A nanobody against the Bradyrhizobium spike base protein

The target was a Bradyrhizobium spike base protein of the RCAP_Rcc01079 family, or possibly one domain of it.

Target sequence: MAPRPGAALRGDTTGIRSAAAVDISSTDATLTNITRGLYVGVSGNVVVQFSDDADSATVTLKNLVAGVWHPIQVQKIIKSGTTATDIVAGY

Starting binder, a nanobody (VHH) of 124 residues: QVQLQESGGGLVQAGGSLRLSCAASEHSDSIGGSGWFRQAPGKEREFVAAIIYSGGSTYYADSVKGRFTISRDNAKRTQYLQMSSLKPEDTAVYYCAAVRRGRNILKESEYTYWGQGTQVTVSS

Computed backbone of the complex, before any changes:
């Protein structure tokens, strides 16, 4: 198992302590840090690259529920295929 | 207050090499990465290269891939852009810039700290 540096270790239950809005209106987002969570204000699909996945690998999370923090660790959020909006990255 | 200082710009012949340096005036835990942008006369400023501090991943514009290399010396708070196989099209003012943690390393509008720029001129 070889996660990207900065990923939280399994079993770490520390909550979100900082956040930034994610703007993918014109381009993909490649974040400087691995998220601890992802929030969407409007439900929809989100295409992401998880911390442990290969550099080119992406996964579409369909119908991500709005209004909650999803406890996922991602490096990238991809514009193409993402239909959720009001996306916030948490750390 | 973080201030960025570029150095290493100048005149070089096509095919040549040049190394730009960007030194930060102080350490800041809020910075997540840094990179270079360039602006040629009459053109919009464009992304060149960037490095994410956590893990050291690097990113390059297609126009410079294979020719430019970005690296960082964490102990000296300095990042470097090694430019090789330079072309007249690389002529521009090069700006060092830094981005806060959690922001998009590829998006110019998210960069908070900027240097004053250094001229690179590639003669044919």
């Amino acid at each position: 198992m070889a996660p990207r540096p900065g990923a939280a270790l399994r079993g770490d239950t520390t909550g979100i302590r900082s956040a930034a809005a994610v703007d993918i209106s014109s381009t993909d987002a490649t974040l400087t840090n691995i998220t601890r969570g992802l929030y969407v204000g409007v439900s929809g699909n989100v295409v992401v690259q998880f911390s442990d996945d290969a550099d080119s690998a992406t996964v579409t999370l369909k119908n991500l529920v709005a209004g909650v923090w999803h406890p996922i660790q991602v490096q990238k959020i991809i514009k193409s295929g993402t239909t959720a909006t009001d996306i916030v990255a948490g750390y | 207050q973080v201030q960025l200082q570029e150095s290493g710009g100048g005149l070089v012949q096509a095919g040549g090499s040049l190394r730009l340096s960007c030194a930060a005036s102080e350490h800041s835990d809020s910075i997540g990465g840094s990179g270079w942008f360039r602006q040629a006369p009459g053109k919009e400023r464009e992304f060149v290269a960037a490095i994410i501090y956590s893990g050291g991943s690097t990113y390059y514009a297609d126009s410079v891939k294979g020719r430019f290399t970005i690296s960082r010396d964490n102990a000296k708070r300095t990042q470097y852009l090694q430019m090789s196989s330079l072309k007249p099209e690389d002529t521009a003012v090069y700006y060092c810039a830094a981005v806060r943690r959690g922001r998009n390393i590829l998006k110019e509008s998210e960069y908070t700290y900027w240097g004053q720029g250094t001229q690179v001129t590639v003669s044919s």

The site centred on a target loop running from Asp23 through Asn33, rich in small and polar residues, with Ala20 and Tyr91 on nearby strands. The binder's CDR3 lay along this loop from Arg101 to Lys107, held largely by hydrogen bonds involving the backbone. From CDR2, Ile52 rested against target Thr32 and Tyr59 against target Thr30. Residues are numbered sequentially along each chain, without an antibody numbering scheme.

Every structure and binding outcome described here was computed, and none was measured by experiment. Each trial modified the best design so far, called the reference, and was compared with it. Changes were carried forward only where stated.

1. When N104L and L106S were introduced together, the prediction was far looser binding. In the starting design, binder Asn104 hydrogen-bonded to the backbone of target Asp28 and Thr30 and lay against Ala29, while binder Leu106 touched target Thr30. The variant could not be placed reliably on the target. A leucine side chain cannot supply the hydrogen bonds of an amide, which offered a likely explanation, but the effects of the two changes were not separated.

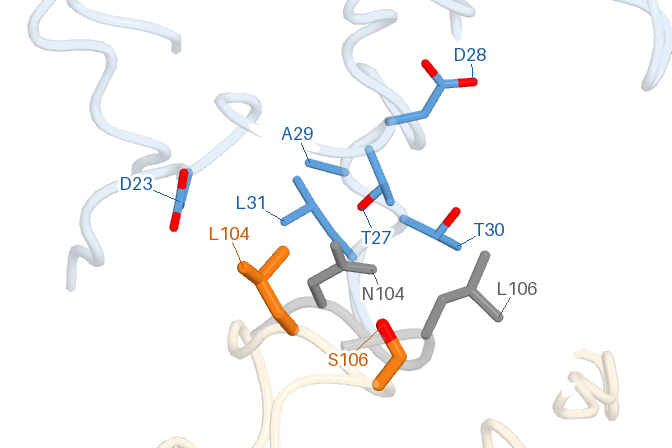
N104L and L106S beside target Asp28, Ala29 and Thr30, with old side chains in gray, new ones in orange and target residues in blue. These views use one predicted model apiece and draw its polar contacts as dashes; the text counts only contacts that most of the models share.

2. Following N104Y, the binder was predicted to hold the target far less tightly. No dependable model of the complex emerged, and here the loss belonged to position 104 alone. Tyrosine can form hydrogen bonds, but its hydroxyl sits beyond a rigid ring, probably too far out to meet the target backbone as asparagine had.

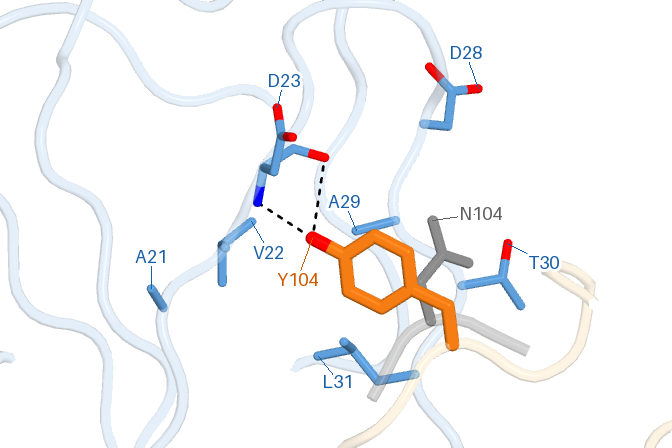
N104Y beside target Asp23, Asp28, Ala29 and Thr30.

3. The effect of G102W with R103T was a large fall in predicted affinity. The backbone of binder Gly102 had hydrogen-bonded to target Thr32, Asn33 and Tyr91. Binder Arg103 had covered target Ala20 and paired its backbone with that of Thr32. The variant's position on the target was uncertain. Glycine permits close approaches and backbone angles that tryptophan does not, so crowding was plausible, although its share of the loss remained unknown.

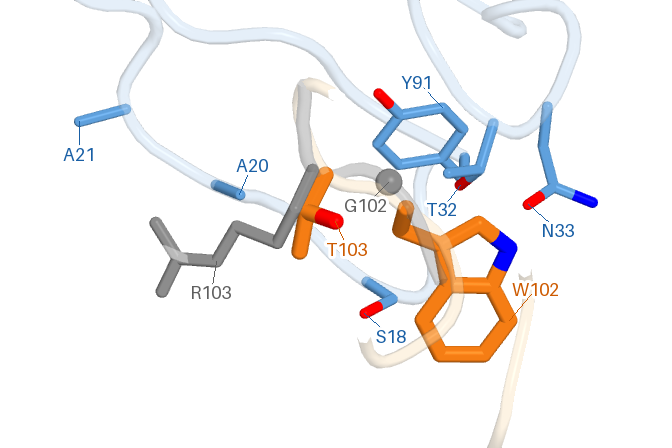
G102W and R103T with target Ala20, Thr32, Asn33 and Tyr91.

4. With R103T alone in place, modelled engagement of the target was far worse than for the reference. Threonine preserved the main-chain hydrogen bond to target Thr32 but no longer touched Ala20. The long aliphatic stem of arginine had apparently spanned a gap that a short, branched side chain could not. This change was thus sufficient for a large loss even with binder Gly102 intact.

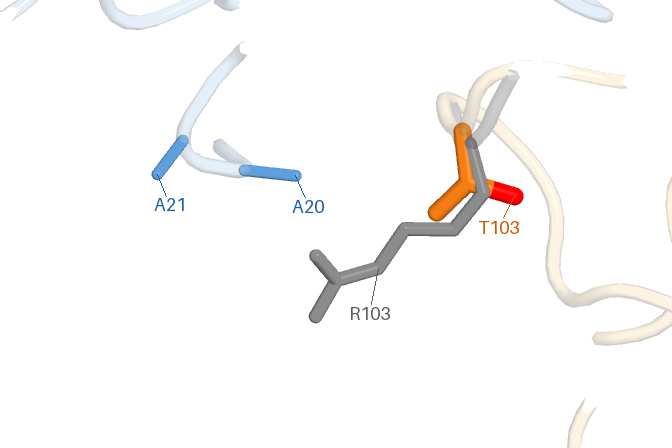
R103T beside target Ala20 and Ala21.

5. N104D and L106V left the nanobody a weaker binder in the prediction. Binder Asp104 lay against target Ala29 and Thr30 and still bonded to the Thr30 backbone, but the bond to the Asp28 backbone was gone. Binder Val106 made no lasting contact, while Lys107 gained a hydrogen bond to the backbone of target Asp23. Aspartate resembles asparagine in shape but lacks its donor group, and it brought negative charge to an already acidic loop. That, the lost leucine contact with target Thr30, or both could have been responsible.

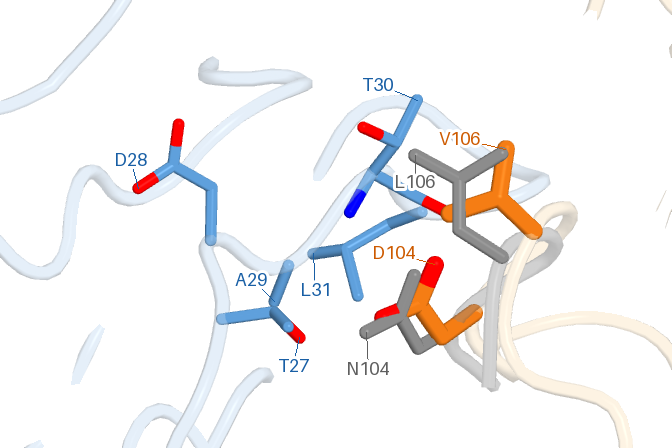
N104D and L106V along target residues Thr27 to Leu31.

6. Incorporating I105N sharply reduced predicted affinity. Binder Ile105 had formed a main-chain hydrogen bond with target Thr30 while its side chain lay across Thr30 and Thr32. The variant gave no trustworthy bound arrangement. Threonine presents a methyl group as well as a hydroxyl, so this outwardly polar stretch probably offered a small hydrophobic patch that suited isoleucine better than an amide.

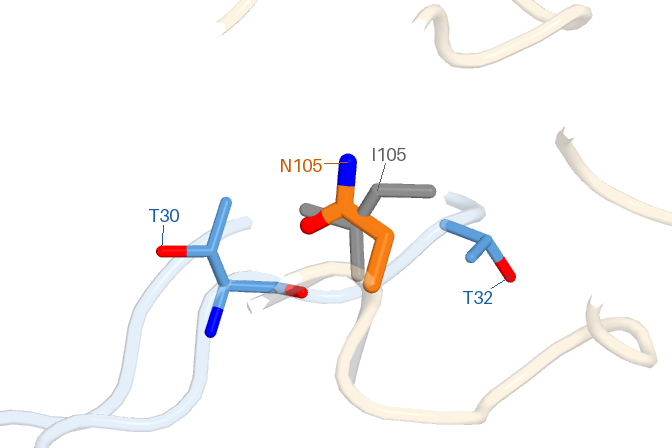
I105N beside target Thr30 and Thr32.

7. When S54D and G55L were introduced into CDR2, the prediction was tighter binding, and the variant became the reference. Binder Ser54 and Gly55 had only grazed the target. Asp54 remained peripheral, near target Pro5 and Asn33, but Leu55 settled against target Pro5 and Gln75, and binder Tyr59 gained a hydrogen bond to Gln75. The contacts suggested that leucine filled space left empty by glycine, though neither change was tested alone.

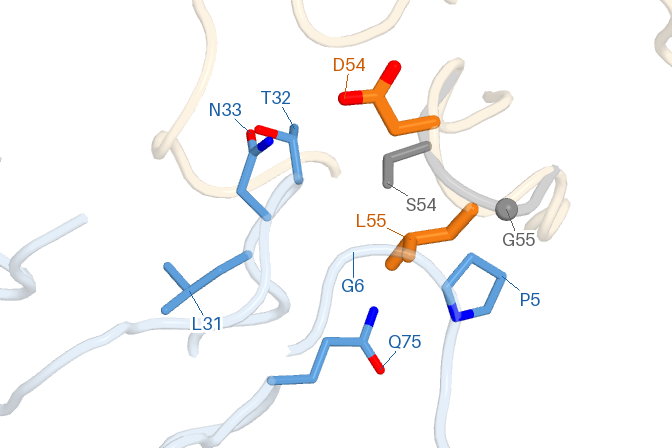
S54D and G55L with target Pro5, Thr32, Asn33 and Gln75.

8. Following D54F and L55M, the binder was expected to hold the target less tightly than the new reference. Binder Phe54 spread over target Thr32, Asn33 and Ile34, while Met55 kept the contact with target Gln75 but lost Pro5. CDR3 was also affected: the backbones of Arg100 and Arg103 gained hydrogen bonds to target Thr32, whereas Arg101 and Gly102 lost their contacts with target Asn33. The ring may have competed with CDR3 for the same stretch of loop, or flexible methionine may have fitted less well than leucine.

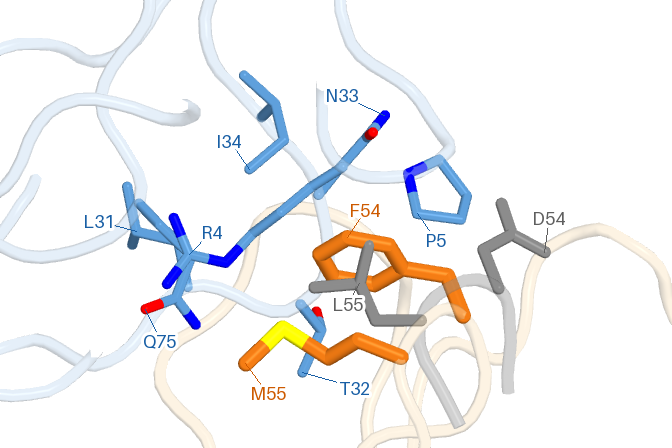
D54F and L55M among target Pro5, Thr32, Asn33, Ile34 and Gln75.

9. The effect of I52S was to raise predicted affinity, and the change was carried forward. Binder Ile52 had simply rested against target Thr32, whereas serine hydrogen-bonded to its backbone. Binder Leu55 exchanged its contact with target Pro5 for one with Thr32, and binder Gly102 lost its bond to target Asn33. The small hydroxyl side chain probably satisfied a backbone group while leaving room for CDR2 to settle against the loop.

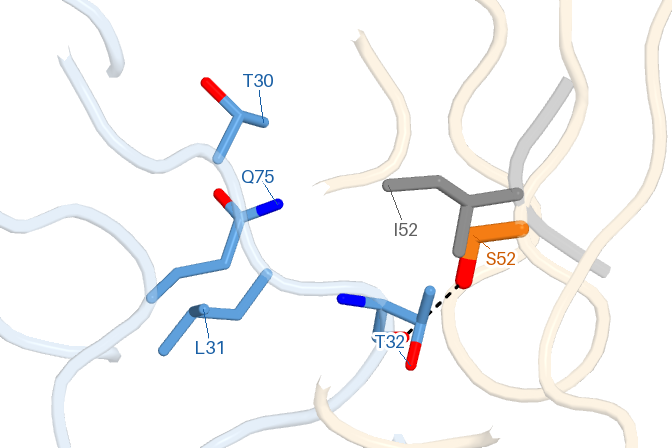
I52S near target Thr30, Leu31, Thr32 and Gln75.

10. With R103Y in place, modelled engagement of the target was better, and this variant became the reference. Like arginine, binder Tyr103 covered target Ala20 and kept the main-chain bond to Thr32, so the contacts alone did not explain the gain. A flat ring might cover the alanine methyl group with less loss of flexibility. Both residues reached Ala20, which threonine had failed to do in trial 4.

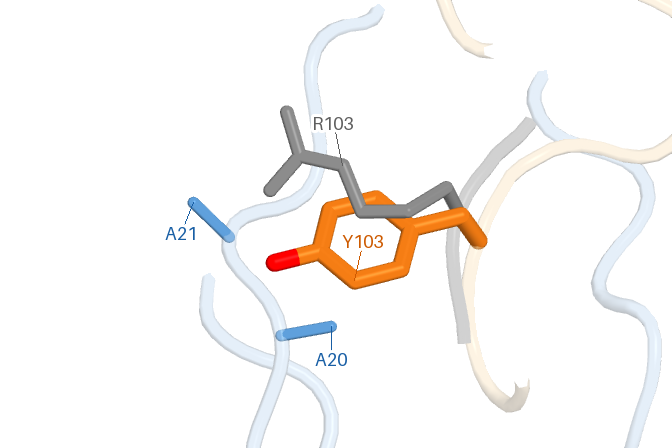
R103Y beside target Ala20 and Ala21.

11. N104Y, tried again on this reference, left a far weaker binder by prediction. As in trial 2, replacing the amide that bonded to the backbone of target Asp28 and Thr30 yielded no reliable complex. The changes accumulated in CDR2 and at neighbouring position 103 evidently did not compensate.

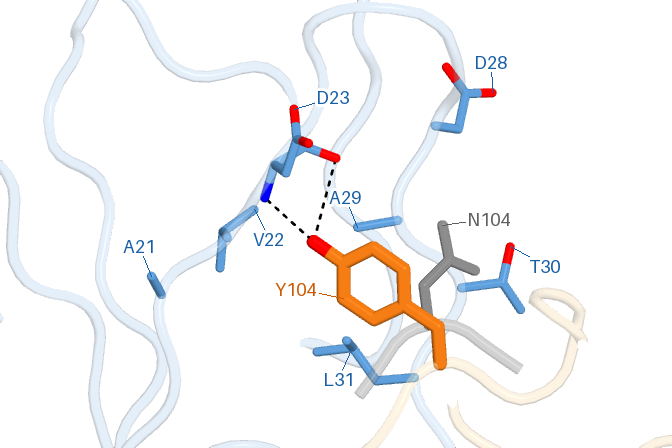
N104Y with target Asp23 and residues Asp28 to Leu31.

12. Incorporating I105H reduced computed affinity. Binder His105 retained the main-chain bond to target Thr30, still lay across Thr30 and Thr32, and added a side-chain hydrogen bond to the Thr30 backbone. Binder Ser52 also gained packing against target Thr32. Nothing in these contacts accounted for the loss, but burying a polar ring may have cost more than the new bond returned. Together with I105N, the result pointed to a preference for a hydrophobic side chain.

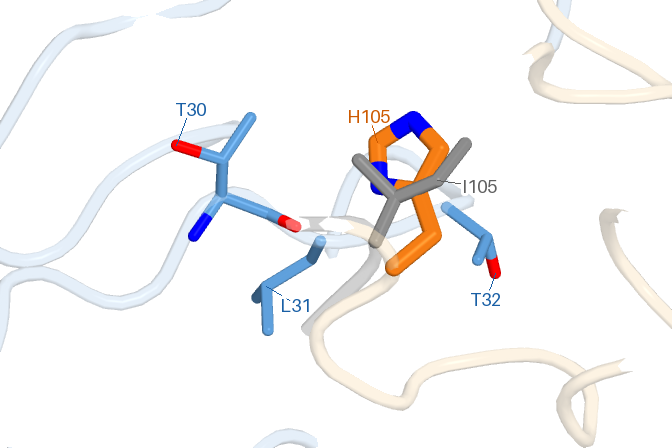
I105H beside target Thr30, Leu31 and Thr32.

13. When N104H was introduced, the prediction was much looser binding. Binder His104 kept the hydrogen bonds to the backbone of target Asp28 and Thr30, added one to Thr27, and pressed against Asp28, Ala29 and Thr30. These richer contacts did not explain the outcome. The ring may have been accommodated only with strain, consistent with a site that selected for both the size and the bonding geometry of asparagine.

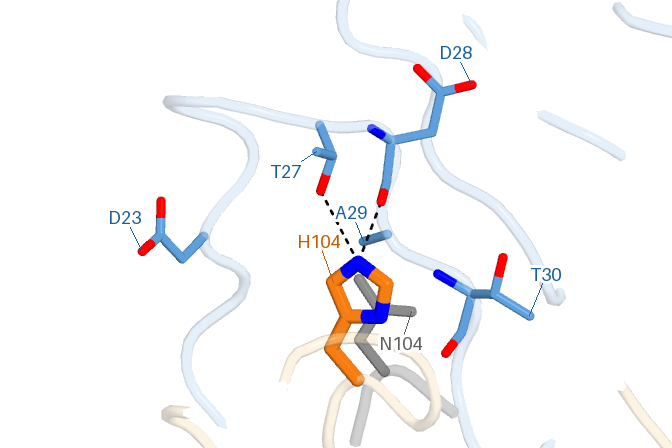
N104H among target Thr27, Asp28, Ala29 and Thr30.

14. Following G32F in CDR1, the binder was predicted to hold the target less tightly. Binder Gly32 had only brushed target Thr32. Phenylalanine reached target Asn33, and binder Val99 came against target Thr32, but the backbone of binder Gly102 lost its hydrogen bond to target Tyr91. Bulk at the edge of the interface seemed to have disturbed the seating of CDR3.

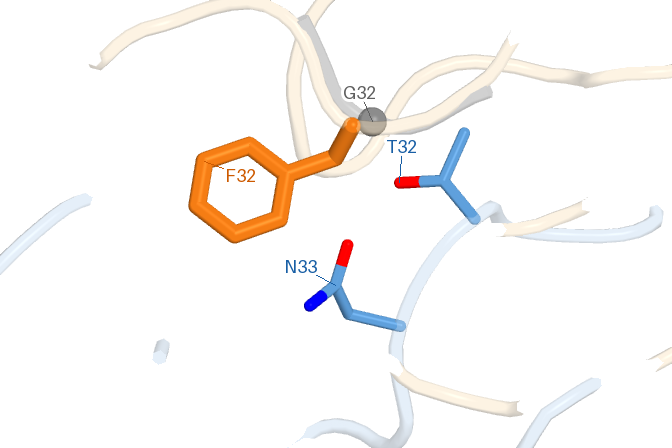
G32F beside target Thr32 and Asn33.

15. The effect of G33A with S52N was a steep drop in predicted affinity. Binder Ala33, like the glycine before it, scarcely met target Thr32, and binder Asn52 kept the bond that serine had made to the Thr32 backbone. Binder Gly102 regained its bond to target Asn33. However, binder Leu55 lost the packing it had in the reference against target Thr32, Asn33 and Ile34. Either enlarged side chain, or both, may have propped CDR2 away from the loop.

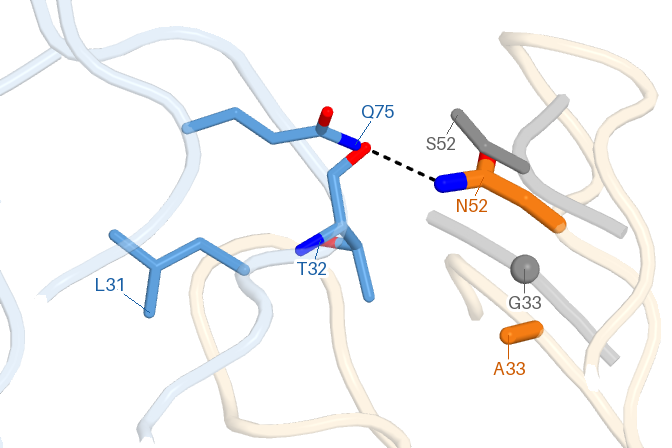
G33A and S52N with target Leu31, Thr32 and Gln75.

16. With G33N and D54L in place, computed engagement of the target was far worse. In the reference, binder Gly33 lay at the fringe of target Thr32, and binder Asp54 by now hydrogen-bonded to target Asn33. The variant had no well-defined placement. Leucine could not preserve that side-chain bond, and asparagine might have crowded the space beside CDR1, but the trial did not distinguish these causes.

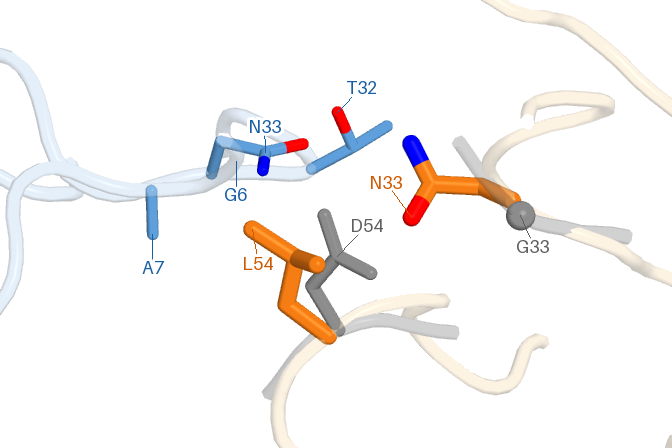
G33N and D54L, with the variant laid onto the earlier design's pose, near target Gly6, Ala7, Thr32 and Asn33.

17. G32N and Y59V left the nanobody a much weaker binder in the prediction. Binder Gly32 had made only glancing contact, whereas Tyr59 had rested on target Thr30 and hydrogen-bonded to Gln75. The new complex could not be modelled with confidence. Valine has neither the reach nor the hydroxyl of tyrosine, but replacing Gly32 had also been unfavorable in trial 14, so both changes remained suspect.

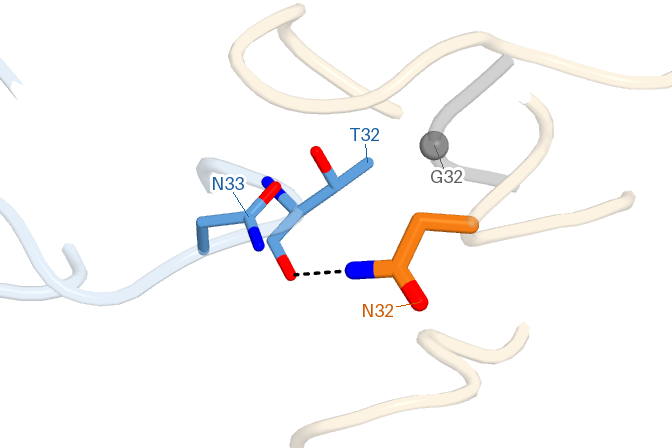
G32N beside target Thr32 and Asn33.

The best design overall was the reference established in trial 10, carrying I52S, S54D, G55L and R103Y. Its predicted binding was far better than that of the starting design, and its interface was modelled with confidence.

Final sequence: QVQLQESGGGLVQAGGSLRLSCAASEHSDSIGGSGWFRQAPGKEREFVAAISYDLGSTYYADSVKGRFTISRDNAKRTQYLQMSSLKPEDTAVYYCAAVRRGYNILKESEYTYWGQGTQVTVSS

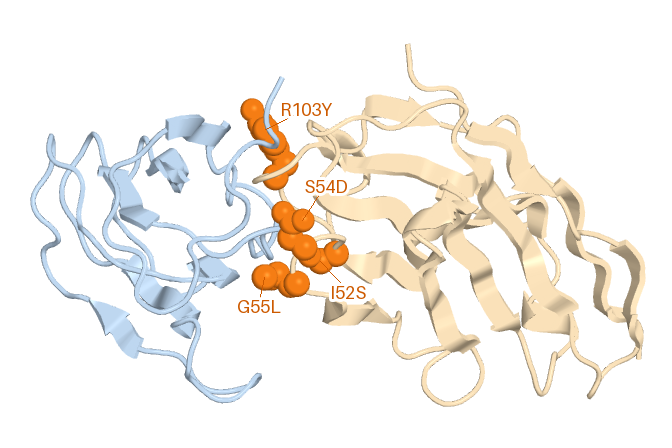
The whole final complex, with the target in pale blue, the binder in pale orange and the side chains that differ from the start as orange spheres.

The predictions favored a binder that followed the exposed backbone of the target loop and covered the small nonpolar groups beside it. CDR3 carried the core of the interface. The preferred arrangement had glycine at 102, bonding through its backbone to target Thr32 and Tyr91, and a side chain at 103 long enough to reach target Ala20, with tyrosine the best of those tried. Asparagine at 104 met the backbone of target Asp28 and Thr30, and hydrophobic isoleucine at 105 covered target Thr30 and Thr32. Binder Arg101 and Leu106 added packing, and Lys107 formed a salt bridge with target Asp23. Binder Glu110 also lay near that aspartate, a possible repulsion that went untested.

In CDR2, the predictions favored a small hydrogen-bonding serine at 52, the pair of Asp54 bonding to target Asn33 and Leu55 lying against target Thr32 to Ile34 and Gln75, and a retained Tyr59 bridging target Thr30 and Gln75. They disfavored every tested replacement of binder Asn104, a short side chain at 103, polar residues at 105, and every variant that enlarged binder Gly32, Gly33 or Gly102, although only Gly32 among those glycines was changed alone. Added contacts were no guarantee of better predicted binding: rings at binder positions 32, 54, 104 and 105 all made new ones, yet each of those variants fell below its reference.